Student: The target is the NTP pyrophosphohydrolase MazG-like domain-containing protein.

Target sequence: MNISKFQKLIEEMYLEKDSKRGLAKTFMWFTEEVGELSRALRDNNKEELEKEFADVLAWLFSLASISGVKMEEAIAKYTTGCPVCGKIPCMCEEIR

Starting minibinder: PPPHEYDEEREEYRDRIDGAFERIKRKLRENPGMSLREAIEEVVDEADPYLTLNMIEVLLDMVIIEYGDDSLLDFKDRLLRRIAARKRRRRNQ

In silico complex, binder last:
């Protein structure tokens, strides 16, 4: 499994429904799921947390696909180090 | 991705925001002379008692996404600040 294959799977499962729903409402669904992730982060249930991370990721990829964004290309900015300082690990100063 | 389980709080969150979004669209359809900003203000003022500030922000982002009007970004910021002040006054009574 890789980023491109996952995006294609999410498109095959949901893109028709997502496109019919539209970008604005799909964004609303994503915001609700981020709220569920926040709840799961407070809980001590690892399985629930893993499920919420997966669900947030699926909604994010749905948004990307409706928007015409290929996520494999989008993440390229991180592939050789921090996009600001170029290093792994990042050497940027923390912003307060 | 569809929801994989029923949850009243998740449904309430979505129903309140989606309901307000659909009311904005309905006002524009039923009132051809009404501006988008007027429709937004009327619906947000009505919804303020039962939407949190975060939910109102999501609603406004949905409208900006739907209508593709970047001129609304300053309007959104001003409206959110106005609503935040109103909510603080109610809490401090």

Tutor: Every structure and every effect on binding here is computed, not measured.

Student: Is P1E/R10I/Y13W predicted to make this binder stickier?

Tutor: No, far less sticky. In the starting design, binder Pro1 rests against target Tyr14, Ala58 and Trp59. On the binder's first helix, Arg10 forms salt bridges with target Glu32 and Glu33, and Tyr13 hydrogen-bonds to target Thr31. The mutant has no reliable placement. Burying a charge, removing salt bridges or losing the hydroxyl could each be responsible.

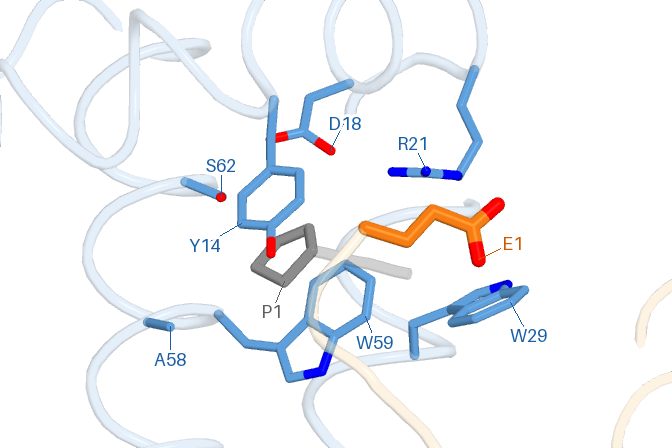
P1E is shown near target Tyr14, Ala58 and Trp59, with the old side chain gray, the new one orange and target residues blue. Dashes in these pictures mark polar contacts in a single prediction; the discussion ignores those that don't recur across predictions.

Student: Is the P3I/E9D/R14K version expected to be a better binder than the baseline?

Tutor: No, a poorer one. In the binder's opening loop, Ile3 keeps proline's contact with target Trp29 and adds Trp59, while position 9 makes no lasting contact either way. Binder Lys14 still lies against target Met28 and Trp29 but loses arginine's salt bridge to Glu32. Lysine's shorter reach is a plausible cause.

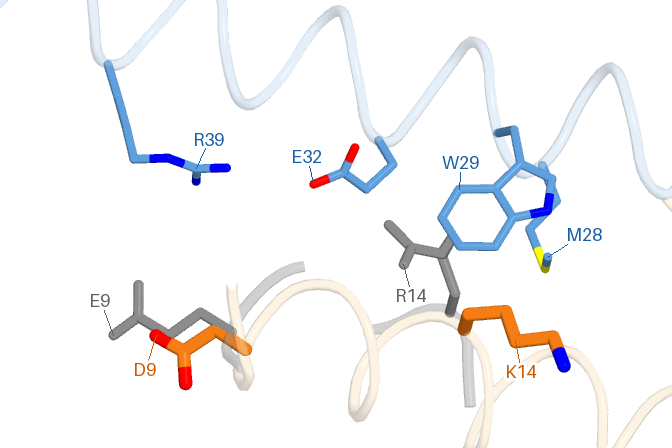
R14K and E9D are shown with target Met28, Trp29, Glu32 and Arg39.

Student: Does predicted binding survive H4F/R10K/M62F intact?

Tutor: No, it weakens sharply, leaving no dependable pose. Binder His4 only grazes target Asp55, but Met62, on the third helix, fits against target Ala24, Lys25 and Met28, where a rigid ring may be too bulky. Lys10 keeps the charge without arginine's broad hydrogen-bonding group. I can't separate these effects.

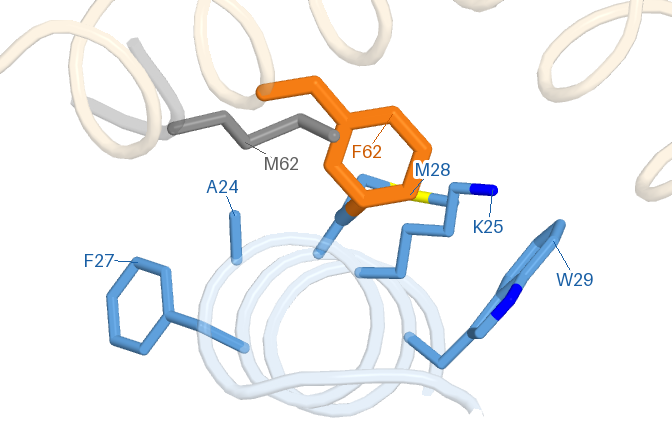
M62F is shown with target Ala24, Lys25, Phe27, Met28 and Trp29.

Student: Should Y13F/D61N make the binder stickier?

Tutor: No, it is predicted to be much less sticky. Binder Asn61 touches target Phe27 as aspartate does. Binder Phe13, however, lacks the hydroxyl that bonds to target Thr31 and now only brushes Glu32. Binder Arg10 also loses its bridge to target Glu32, and binder Arg14 leaves target Met28. The hydroxyl may hold this stretch of helix in position.

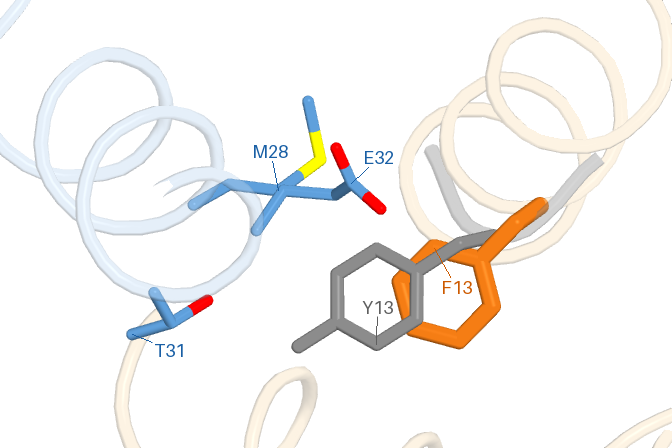
Y13F is shown with target Met28, Thr31 and Glu32.

Student: Does Y13L/D18M give a better binder than the baseline?

Tutor: No, a far poorer one in the prediction, with no trustworthy pose. Leucine cannot make binder Tyr13's hydrogen bond to target Thr31, and methionine cannot make binder Asp18's salt bridge to target Lys25. Losing both polar links probably matters more than any added hydrophobic surface.

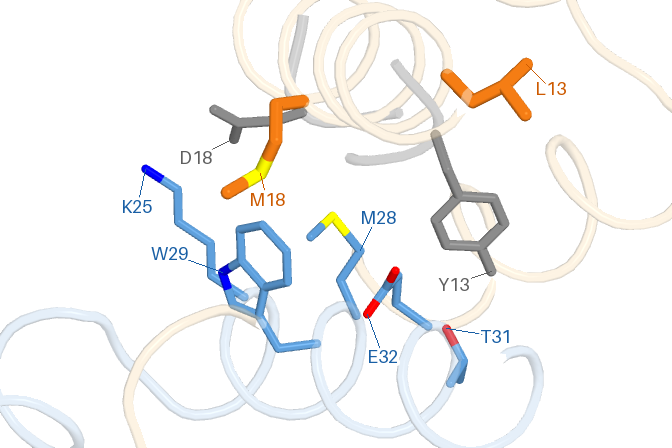
D18M and Y13L are shown with target Lys25, Met28, Thr31 and Glu32.

Student: Does binding come through F21W/E22R/E66Q intact?

Tutor: Yes, it is predicted to be about the same. Binder Trp21 keeps phenylalanine's contact with target Lys25 and adds Ala24. Binder Arg22 gives up glutamate's bridge to target Lys25, and position 66 still only skims target Ala24. A gain may offset a loss, or neither may matter much. The starting design remains the baseline.

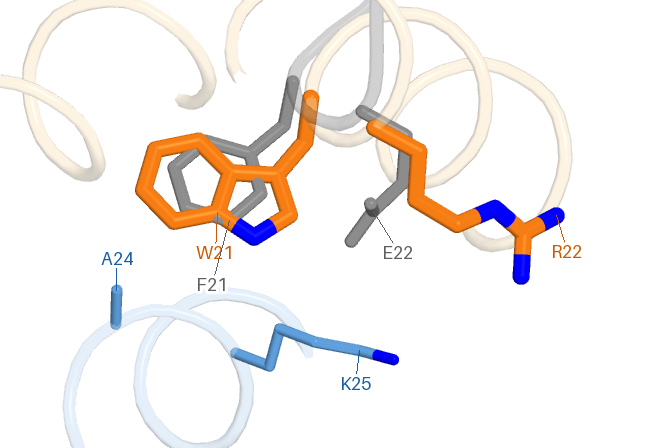
F21W and E22R are shown with target Ala24 and Lys25.

Student: Is R10Y/I17Q/E66Q expected to be stickier?

Tutor: No, much less sticky, and its position on the target is uncertain. Binder Tyr10 has no charge to offer target Glu32 and Glu33, and binder Gln17 puts a polar amide where isoleucine meets target Met28. Since E66Q also appears in the previous, neutral candidate, the other two are likelier causes.

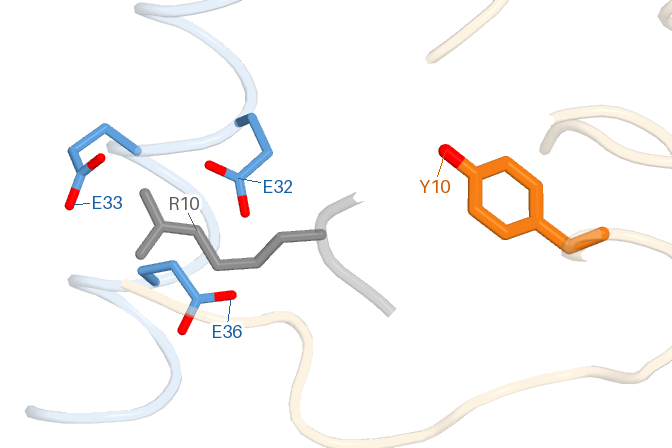
R10Y, laid onto the earlier design's pose, is shown with target Glu32, Glu33 and Glu36.

Student: Would R10N/I65Y be a better binder?

Tutor: No, it is modelled as far poorer, again without a credible pose. Binder Asn10 is short and neutral, a poor match for the target's glutamates. Tyrosine may also crowd the spot where binder Ile65 meets target Leu23, Ala24 and Phe27. Every Arg10 replacement so far accompanies a lost pose, though never as the sole mutation.

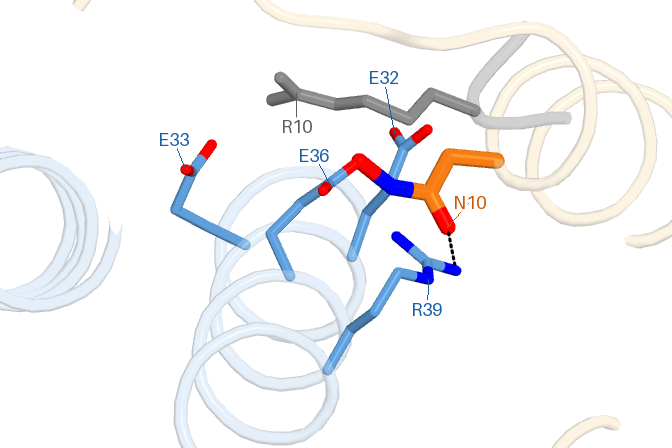
R10N is shown with target Glu32, Glu33, Glu36 and Arg39.

Student: Does binding survive P3Q/E41D?

Tutor: Yes, and it is predicted to improve, so this becomes the baseline. Binder Gln3 lies against target Trp59 as well as Trp29, although binder Pro2 loses touch with target Tyr14. Position 41, on the second helix, stays off the interface. Ile3 also reaches Trp59 in a poorer candidate, so that contact is no guarantee. Glutamine's amide, able to hydrogen-bond to nearby target Arg21, may add something.

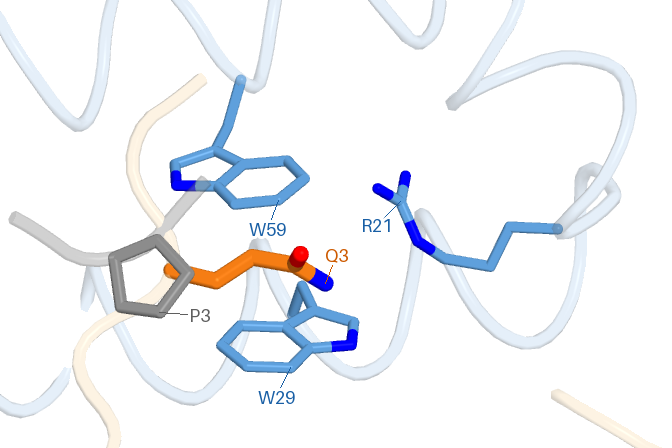
P3Q is shown with target Arg21, Trp29 and Trp59.

Student: Does D18S/V58A make the binder stickier?

Tutor: No, far less sticky by prediction. Binder Ser18 still touches target Met28 but loses the bridge to Lys25. On the third helix, Ala58 no longer reaches target Thr31 as valine does, and binder Tyr13's hydrogen bond to that threonine disappears too. Both smaller side chains seem to withdraw support from the interface.

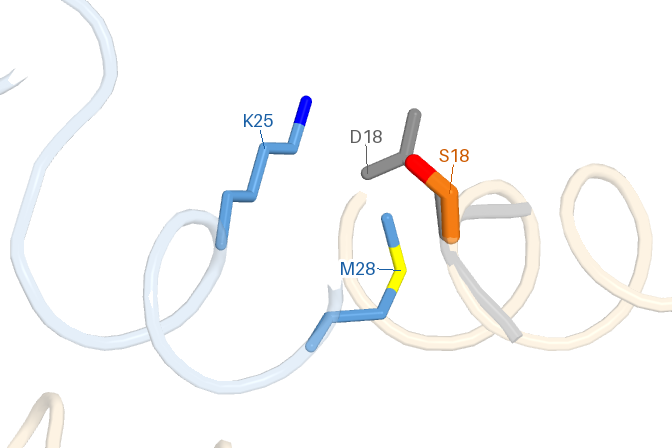
D18S is shown with target Lys25 and Met28.

Student: Is the E9R/K27R/N54Y version a better binder than the baseline?

Tutor: Yes, it is predicted to be better, and all three mutations carry forward. Binder Glu9 has no steady partner, whereas Arg9 forms a salt bridge with target Glu36, despite lying against the like-charged target Arg39. Binder Arg10 also picks up a bridge to target Glu33. Binder Arg27 stays clear, and Tyr54 just grazes target Thr31. More positive charge facing the acidic patch is the likeliest explanation.

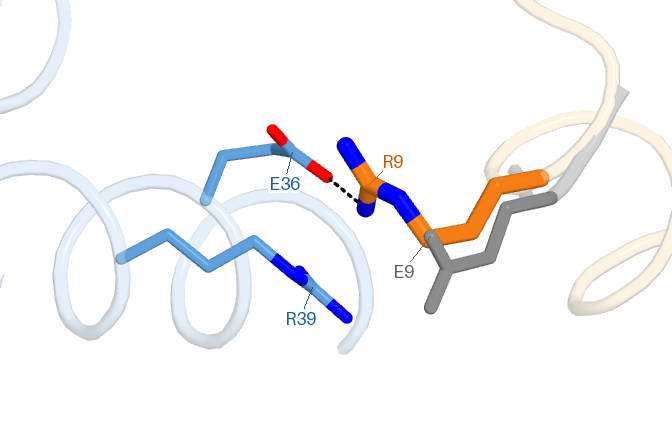
E9R is shown with target Glu36 and Arg39.

Student: Is binding expected to hold up under A47R/V58A?

Tutor: No, it weakens greatly. Binder position 47 contacts nothing on the target before or after, while Ala58 again loses target Thr31. The pose shifts, breaking the bridges from binder Arg10 to target Glu36 and from binder Arg14 to target Glu32. With two large drops sharing V58A, valine's bulk probably helps seat the binder.

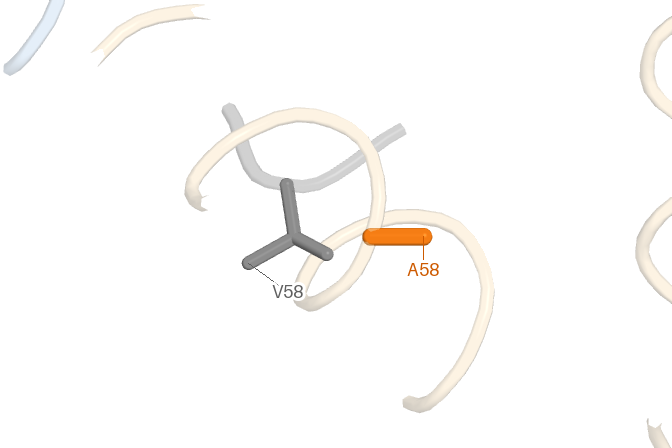
V58A is shown with the old binder laid onto the new pose and no target residue close enough to draw.

Student: Is Q3P/D18E/L51M any stickier?

Tutor: No, it is computed to be less sticky. Restoring binder Pro3 removes glutamine's hydrogen bond to target Arg21 and its contact with Trp59. Binder Glu18 preserves the contacts with target Lys25 and Met28, and Met51 stays away from the target. Binder Arg14 also loses target Glu32, so the opening loop may not be the whole explanation.

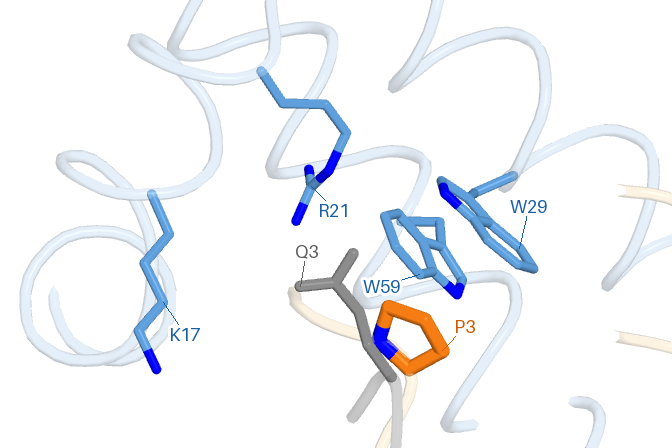
Q3P is shown with target Lys17, Arg21, Trp29 and Trp59.

Student: Does I17L/R23L/M55E make a better binder?

Tutor: Yes, the prediction is better, and it becomes the baseline. Binder Leu17 sits against target Met28 just as isoleucine does, and binder positions 23 and 55 make no steady target contact. The contacts don't explain the gain. Leucine generally favors helices more than isoleucine, which might help.

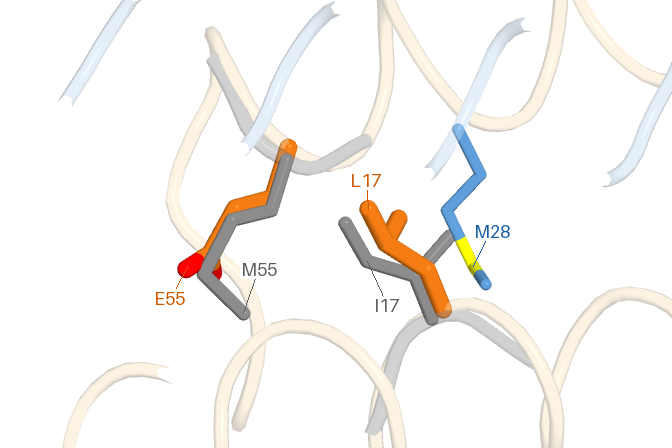
I17L and M55E are shown with target Met28.

Student: Does binding survive L17F/D18G/F21L intact?

Tutor: No, predicted binding falls steeply and no reliable pose remains. Binder Phe17 may be too large beside target Met28. Binder Gly18 removes the bridge to target Lys25 and could loosen the helix, while Leu21 replaces the ring lying on target Ala24 and Lys25. Any of these could contribute.

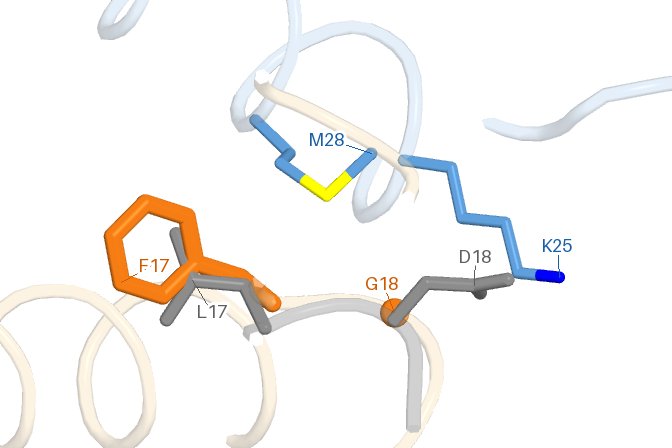
D18G and L17F, laid onto the earlier design's pose, are shown with target Lys25 and Met28.

Student: Would Q3P/L17I make the binder stickier?

Tutor: No, less sticky in the model. Binder Ile17 keeps target Met28, but Pro3 again gives up target Arg21 and Trp59, and binder Pro2's renewed contact with target Tyr14 evidently doesn't compensate. This strengthens the case for Gln3, though reverting position 17 may also cost something.

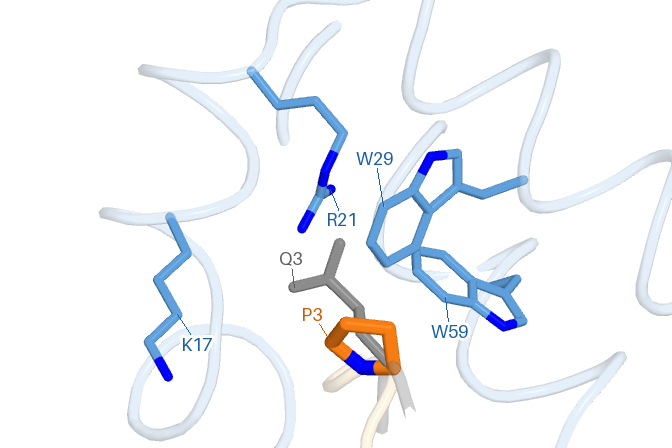
Q3P is shown with target Lys17, Arg21, Trp29 and Trp59.

Student: Is R14M/F21W/D61L predicted to be a better binder than the baseline?

Tutor: No, far poorer. Binder Met14 keeps arginine's packing against target Met28, Trp29 and Glu32, but not the salt bridge. Binder Trp21 still meets target Ala24 and Lys25, and Leu61 still meets target Phe27. Binder Gln3 loses target Arg21, and Arg10 packs less against target Glu36. Since F21W is tolerated earlier and Lys14 also loses the bridge in a poorer candidate, I suspect position 14, without excluding D61L.

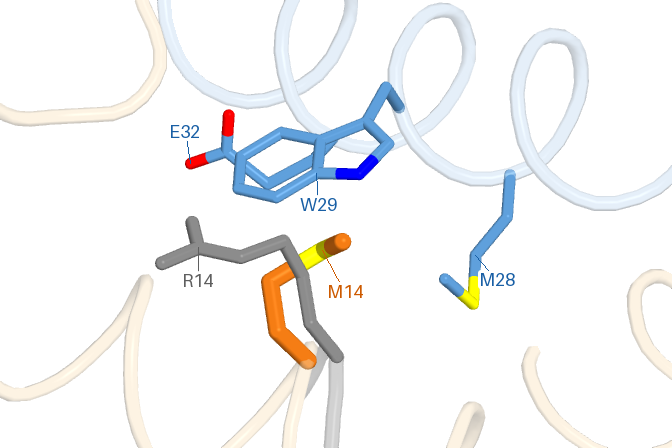
R14M is shown with target Met28, Trp29 and Glu32.

Student: Which design is best overall?

Tutor: The one carrying P3Q/E9R/I17L/R23L/K27R/E41D/N54Y/M55E. It is predicted to bind far better than the start, with a confidently modelled interface.

Final sequence: PPQHEYDERREEYRDRLDGAFELIKRRLRENPGMSLREAIDEVVDEADPYLTLYEIEVLLDMVIIEYGDDSLLDFKDRLLRRIAARKRRRRNQ

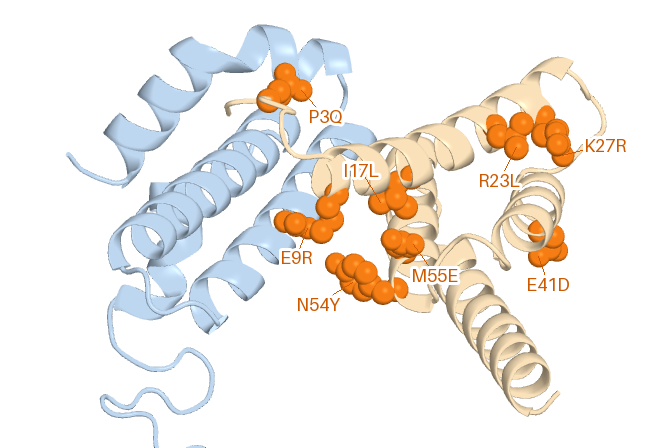
The whole final complex is shown with the target pale blue, the binder pale orange and side chains that differ from the start as orange spheres.

Student: What does this target want from a binder?

Tutor: The predictions favor arginines at binder positions 9, 10 and 14, facing target Glu32, Glu33 and Glu36. They also favor binder Tyr13 for its hydrogen bond to target Thr31, and an acidic binder residue 18 for target Lys25. In the opening loop, Pro1 sits by target Tyr14 and Trp59, and Gln3 spans target Trp29 and Trp59 while bonding to Arg21.

The best design covers the target surface from Leu23 to Thr31 with hydrophobic side chains: binder Leu17, Phe21, Val58, Met62 and Ile65. The predictions argue against replacing Arg10 or Arg14, even with lysine, and against removing Tyr13's hydroxyl, neutralizing Asp18, shrinking Val58 or restoring Pro3. Larger rings at binder positions 17, 62 and 65 appear only in much poorer candidates. Because every candidate combines mutations, each of these preferences is an inference.